Antibody Fv substitutions against Guillardia theta ycf35

Target, the uncharacterized protein ycf35 of Guillardia theta: MSHFSKIKTALKDLDLLKQSLNDLAIKWYVKDNIVKGYKDQITFANIVIPQNNNYDIGFVWNGVEYQLVADLQFWQQPWSVEFFLNKLTQRYAYNSILKMANDTGFHPVNETVKENGLIKLTLQRWRP

Starting Fv: VH: QVQLVQSGAEVKKPGASVKVSCKASGYTFTTGIINWVRQAPGQGLEWMGWITSHDGDTNYAQKVQGRVTMTADTSTSTAYMDLRSLRSDDTAVYYCARLVITDSNSLKSVWGQGTTVTVSS VL: DIVMTQTPLSLSVTPGQPASISCKSSQSSDDSNGYIDLYWYLQKPGQPPQLLIYKDSNRVSGVPDRFSGSGSGTDFTLKISRVEAEDVGIYYCMQSYGDTYTFGQGTKVEIK

A model of the two together, with the target as the first chain:
Amino acid sequence: MSHFSKIKTALKDLDLLKQSLNDLAIKWYVKDNIVKGYKDQITFANIVIPQNNNYDIGFVWNGVEYQLVADLQFWQQPWSVEFFLNKLTQRYAYNSILKMANDTGFHPVNETVKENGLIKLTLQRWRP
Amino acid sequence: QVQLVQSGAEVKKPGASVKVSCKASGYTFTTGIINWVRQAPGQGLEWMGWITSHDGDTNYAQKVQGRVTMTADTSTSTAYMDLRSLRSDDTAVYYCARLVITDSNSLKSVWGQGTTVTVSS
Amino acid sequence: DIVMTQTPLSLSVTPGQPASISCKSSQSSDDSNGYIDLYWYLQKPGQPPQLLIYKDSNRVSGVPDRFSGSGSGTDFTLKISRVEAEDVGIYYCMQSYGDTYTFGQGTKVEIK
Repeated sequence: MSHFSKIKTALKDLDLLKQSLNDLAIKWYVKDNIVKGYKDQITFANIVIPQNNNYDIGFVWNGVEYQLVADLQFWQQPWSVEFFLNKLTQRYAYNSILKMANDTGFHPVNETVKENGLIKLTLQRWRP
Repeated sequence: QVQLVQSGAEVKKPGASVKVSCKASGYTFTTGIINWVRQAPGQGLEWMGWITSHDGDTNYAQKVQGRVTMTADTSTSTAYMDLRSLRSDDTAVYYCARLVITDSNSLKSVWGQGTTVTVSS
Repeated sequence: DIVMTQTPLSLSVTPGQPASISCKSSQSSDDSNGYIDLYWYLQKPGQPPQLLIYKDSNRVSGVPDRFSGSGSGTDFTLKISRVEAEDVGIYYCMQSYGDTYTFGQGTKVEIK
């Protein structure tokens, strides 16, 4: 029986995921792809976020999205799993909007962070 | 069961290009990394780079940066390494390799048989 | 520009005796780019390399328990408690640092 938790996300674009982790100053690697769990269980991941206890955090493509994969009993990040994913998803949505805006001829002109953590972004159409 | 089968030996002149293929045979279950490693005659192993099989993300060794392109075709389970502007010191056996997790949660390394590339005038 | 230095480069061992191979990284101690993970490979004559040890000390399934890896930071060791004829070949350490890999020069192990 696997001790890995697999948590659904809306994270579908690898480059946006990498950018969002960078924006949050979370170190990540694409290297040996091995994530370790309880009783020496192992699995592969596309992105590995190392932890000091050697029970790393992974993101794994499942054919639809990048799922967070980890043995949650060894979670040692300063943020809870829920808060971590909320922050990552928010940053990802922000970066996705910026990419879409640039691709359709818009650029950001203002950014406001609300007291509840929401981000308001004002866009303006490019003029040649 | 799982094998990596590489394309055949190549003889090239300096300045040419070579493209080596690496086809997975059997089941490939994972979103693993395919590494390319070369070994010049009588020399040690030299890592050249890797490619992720799912999304084609790459990282190349500094020594070959700018001369190498690695690609993967998931529909045929085949990885490619294209090395351009060949020099005599590119003469080597080129390997593809990957890690596999078996059904029994066991890690194994799988290596291709090697492709000999000879660069001579 | 990371260099992995293996010592010794050649080792001649009486069957049944222990062997020890050292691998040292030139990685700077003030680097914040990530962890060093170390791998050990054996290349038997006429064969591609095979993985023995991953992430410093984890033995690949099917590798005899006479092989053990240890070390941390920049200094790593592979020990063979009792060398057998089938252990002949060239041993390589490989460092994984950040997203890159670097092989050591290799250590040839022979039976006396």

Binder residues are marked HC (heavy chain) or LC (light chain), and unmarked residues are the target's. Numbering is sequential along each chain. All structures here, and all gains, losses and ties in affinity, are computational estimates rather than measurements.

The site centres on the target's Y29 to N33 loop. HC I33 and HC W50 rest against V30, LC D37 forms a salt bridge with K31, and LC Y39 hydrogen-bonds to D32. HC I101 and HC L107 cover a hydrophobic patch of I34, I42 and F44, while HC D57 pairs with K18 on a helix.

Trial 1. Introducing HC D55E/LC G34I lowers the binder's predicted affinity. The longer HC E55 keeps the contacts with L14 and Y66 and adds a hydrogen bond to N46. LC I34 trades glycine's backbone hydrogen bond to Y29 for packing against Y29, P50, Q51 and D56, and LC D99 loses its bond to the V30 backbone. The lost loop bonds may outweigh the added packing. The starting Fv remains the parent sequence.

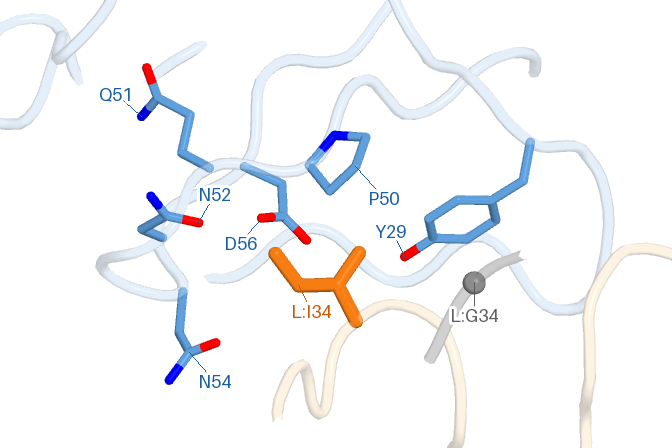
LC G34I near Y29, P50, Q51 and D56, with the old binder laid onto the new pose, the old side chain gray, the new one orange and target residues blue. Throughout, dashed lines are the polar contacts of just the one model drawn; some don't hold up in repeat predictions, and the text doesn't count them.

Trial 2. With HC T30N/HC S104D/LC N33D in place, the binder is predicted to outbind the parent sequence. LC D33 retains the backbone hydrogen bond to Y29, and its new charge makes a salt bridge with K27. Neither HC position touches the target steadily, before or after. The bridge is a plausible contributor, though its effect is not isolated. All three substitutions are carried forward.

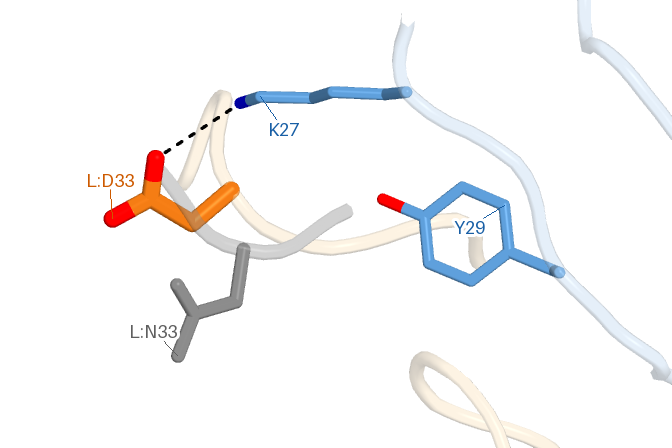
LC N33D beside K27 and Y29.

Trial 3. Where HC I33W/HC H54L/HC N105E is made, computed affinity falls sharply. HC W33 keeps the loop packing, reaches N46 and bonds to the V30 backbone. However, HC L54 stays against W61 without histidine's hydrogen bond to Y66, and HC E105 loses asparagine's bond to the I42 backbone. These losses, or the bulk of tryptophan against the loop, may explain the drop. The set is discarded.

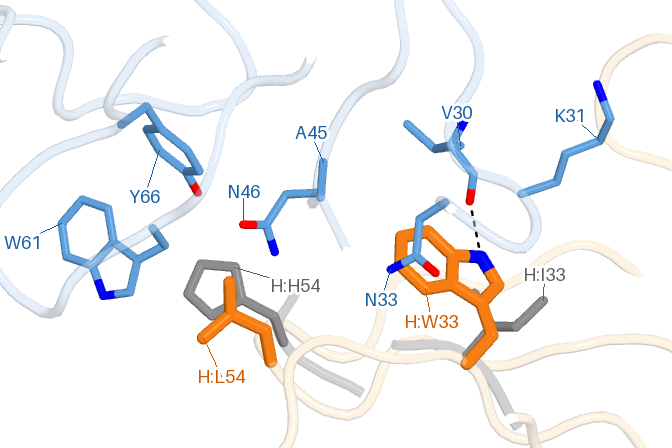
HC I33W/HC H54L with V30, K31, N33, N46, W61 and Y66.

Trial 4. If the binder takes on HC D55E/HC L99F, its modelled engagement is probably impaired. HC E55 exchanges a salt bridge with K18 for hydrogen bonds to N46 and Y66. HC F99 packs against D32 and F44, which leucine only grazes, but LC Y39 and LC D99 lose their bonds to D32 and the K31 backbone, respectively. The extra packing may not repay those polar contacts, and neither change is kept.

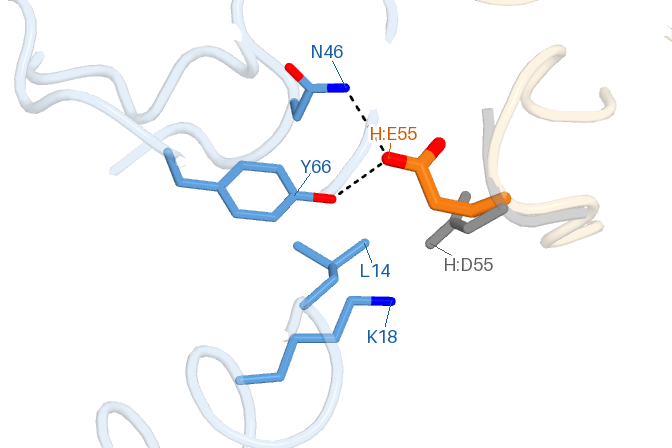
HC D55E among L14, K18, N46 and Y66.

Trial 5. Introducing HC L99K/HC I101Y/LC D33V/LC G98W greatly lowers predicted affinity. The complex cannot be placed reliably, so only the old contacts offer clues. HC I101 lies on I42, T43 and F44, where tyrosine may fit poorly, and HC K99 would bring a charge near F44. LC V33 cannot pair with K27, and tryptophan may crowd the backbone bond from LC G98 to K31. The parent sequence stands.

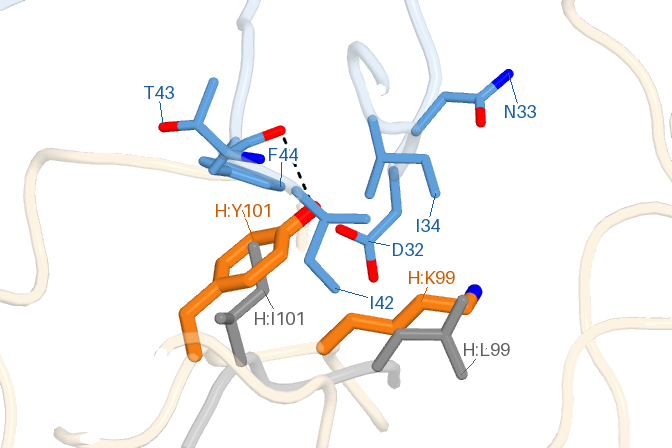
HC I101Y/HC L99K with D32, I34, I42, T43 and F44.

Trial 6. With HC N105F/LC Y97Q in place, the binder is expected to underperform the parent sequence. HC F105 leans on Q41 and bonds to I42 backbone to backbone, while HC L107 loses contact with I42. LC position 97 only brushes K31 with either residue. Poorer coverage of the hydrophobic patch is a possible cause, and both substitutions are dropped.

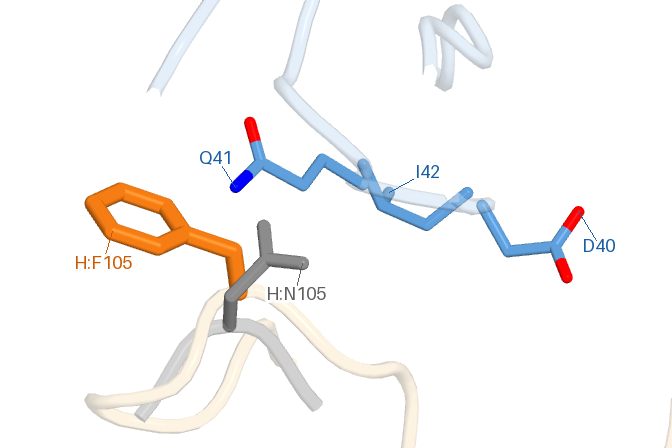
HC N105F next to D40, Q41 and I42.

Trial 7. Where HC G32N/HC N105H/LC S32E/LC S96D is made, predicted affinity drops steeply. No dependable bound structure emerges. In the parent sequence, HC G32 skims N33, HC N105 bonds to the I42 backbone, LC S32 to K27 and LC S96 to K31. Acids near these lysines look complementary, but LC D96 might concentrate too much charge around K31, already paired with LC D37 in the starting Fv. The cause is unresolved, and nothing is retained.

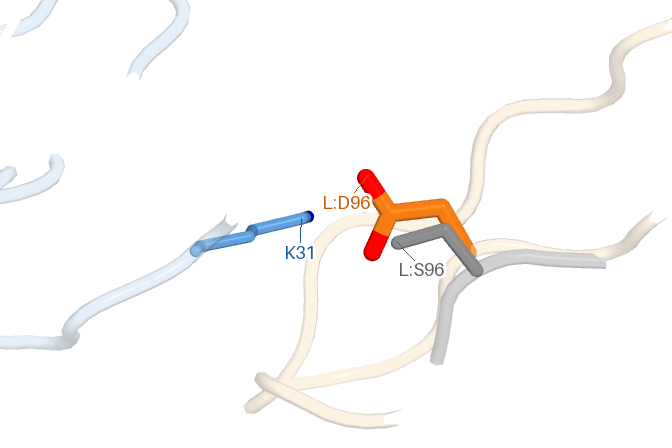
LC S96D beside K31, with the old binder laid onto the new pose.

Trial 8. If the binder takes on HC L99F/HC S109V, its engagement is predicted to be enhanced. The larger HC F99 turns a glancing contact with D32 into packing, this time without the hydrogen-bond losses of trial 4. HC position 109 has no stable target contact as serine or valine, so any contribution is presumably indirect, perhaps through the shape of CDR-H3. Both join the parent sequence.

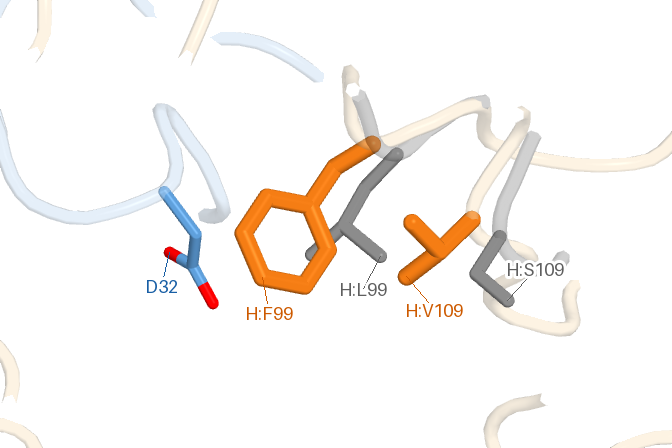
HC L99F/HC S109V with D32.

Trial 9. Introducing HC F99P/LC Y54M/LC S96Y reduces computed affinity. HC P99 touches F44 as well as D32, and LC M54 touches N33 as well as I42. LC Y96 replaces serine's hydrogen bond to K31 with packing there and a bond to the V30 backbone. The pose shifts, and HC D55 loses its bridge to K18. Rigid proline or bulky tyrosine may force that movement. The set is rejected.

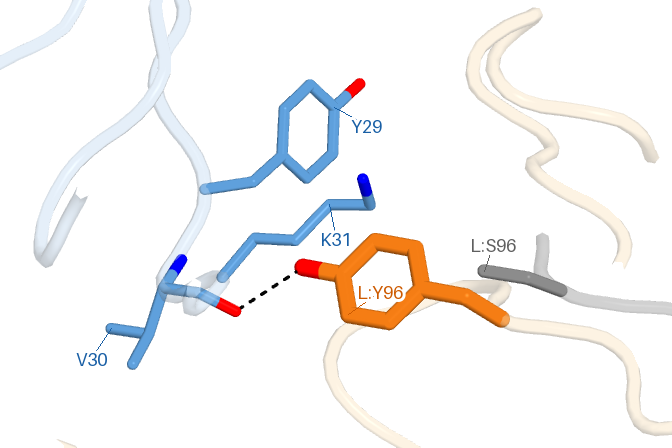
LC S96Y by Y29, V30 and K31.

Trial 10. With HC D55E/LC G98E in place, the modelled binder appears to match the parent sequence. HC E55 stays on L14 but sheds both the attraction to K18 and the repulsion from D15, which may roughly cancel. LC E98 settles against Y29, which glycine hardly reaches, while HC I33 loses its loop packing. The parent sequence is unchanged.

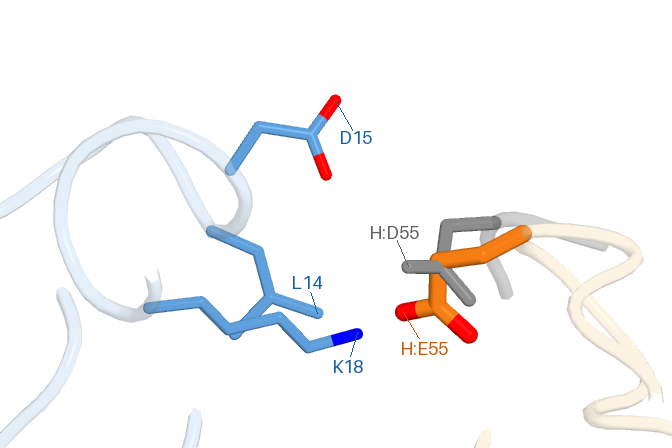
HC D55E near L14, D15 and K18.

Trial 11. Where HC D57E/LC Y35I is made, predicted affinity declines. HC E57 preserves the K18 salt bridge. LC I35 keeps the backbone bond to K31 but loses tyrosine's packing on Y29, K31 and P50 and its hydrogen bond to D56. Losing the broad ring and its hydroxyl seems the likelier cause. Neither substitution is kept.

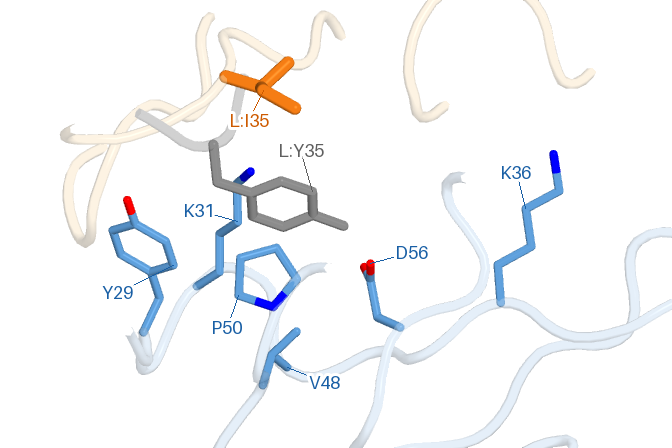
LC Y35I among Y29, K31, P50 and D56.

Trial 12. If the binder takes on HC N30T/HC F99L/HC D104S/LC D33N, its engagement is expected to weaken. These reversions leave only HC S109V. HC L99 still meets D32, HC T30 grazes N46, and HC S104 stays out of contact. LC N33 regains a backbone bond to Y29, whereas LC D33 by now has no steady partner, which casts doubt on the K27 explanation in trial 2. The local contacts do not explain the decline, although HC D55 loses its K18 bridge and LC Y35 leaves Y29. The reversions are discarded.

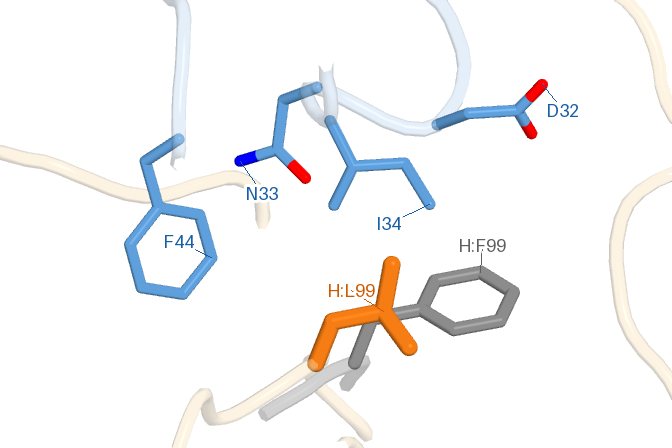
HC F99L with D32, N33, I34 and F44.

Trial 13. Introducing HC T52D/LC G34I/LC D56N/LC T100H raises predicted affinity. LC I34 packs against N52, and unlike in trial 1, the glycine it replaces has no hydrogen bond to Y29 to lose. HC position 52 still only skims V30, and LC positions 56 and 100 have no lasting contact before or after. Elsewhere, HC H54 gains packing on N46 and W61 as HC I33 loses its own on the loop. No single substitution can be credited, and all four are kept.

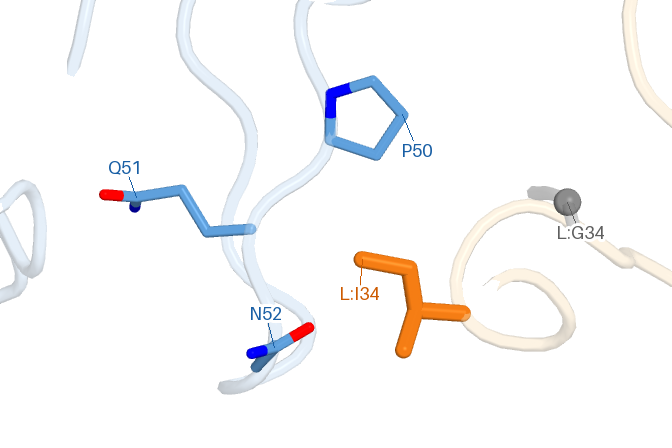
LC G34I near P50, Q51 and N52, with the old binder laid onto the new pose.

Trial 14. With HC L107Y/LC D37Y/LC N58K in place, the binder is predicted to fall far short of the parent sequence. Its bound arrangement is uncertain. Replacing LC D37 removes the charge that bridges K31 and K36, and tyrosine may be too large for the seat of HC L107 on I34 and I42. LC N58 lies against D40, where lysine could be welcome, but any such benefit is outweighed. The set is dropped.

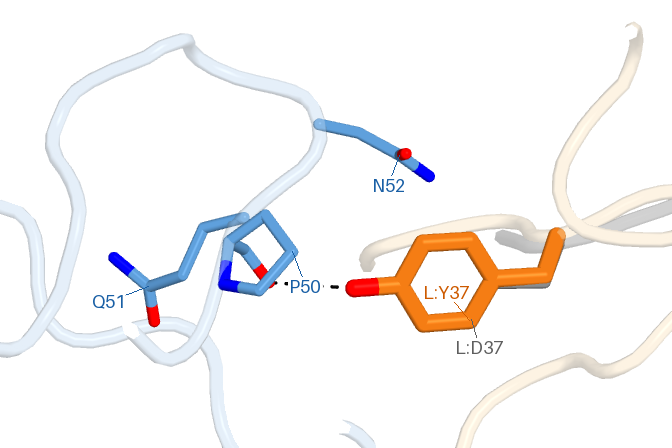
LC D37Y with P50, Q51 and N52, the old binder laid onto the new pose.

The best design comes from trial 13 and is predicted, with a confidently modelled interface, to bind far better than the starting Fv. It carries HC T30N/T52D/L99F/S104D/S109V and LC N33D/G34I/D56N/T100H.

Final Fv: VH: QVQLVQSGAEVKKPGASVKVSCKASGYTFNTGIINWVRQAPGQGLEWMGWIDSHDGDTNYAQKVQGRVTMTADTSTSTAYMDLRSLRSDDTAVYYCARFVITDDNSLKVVWGQGTTVTVSS VL: DIVMTQTPLSLSVTPGQPASISCKSSQSSDDSDIYIDLYWYLQKPGQPPQLLIYKNSNRVSGVPDRFSGSGSGTDFTLKISRVEAEDVGIYYCMQSYGDHYTFGQGTKVEIK

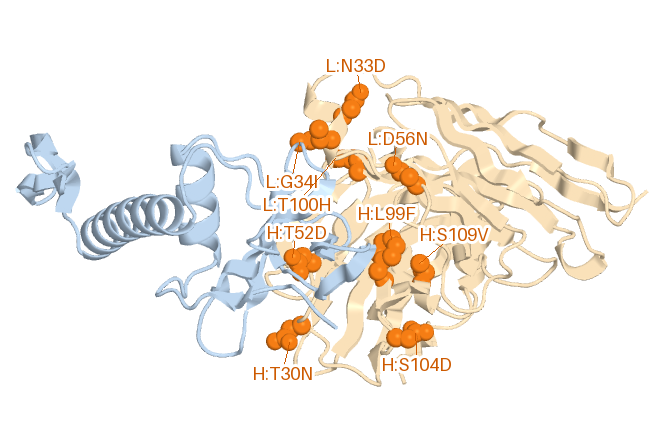
The final complex, with the target pale blue, the binder pale orange and side chains that differ from the start as orange spheres.

The predictions favor a polar grip on the Y29 to N33 loop: an acid at LC 37 for K31 and nearby K36, tyrosine at LC 39 and lysine at LC 55 for D32, and hydrogen bonds from LC D99 and LC Y101 to the loop backbone. Aromatic rings at LC 35 and HC 99 add packing. Beside the loop, they favor aliphatic side chains at HC 101 and HC 107 over I34, I42 and F44, with asparagine at HC 105 bonding to the I42 backbone. Histidine at HC 54 serves W61 and Y66, and acids at HC 55 and HC 57 face K18.

They disfavor sets that put larger rings at HC 33, 101, 105 or 107, remove the LC 37 charge or the LC 35 ring, or replace the small serine at LC 96. Lengthening HC D55 to glutamate brings no predicted gain in any pairing tried. Every substitution is tested in company, so these preferences are inferences, and HC L99F and LC G34I are favored only in some combinations.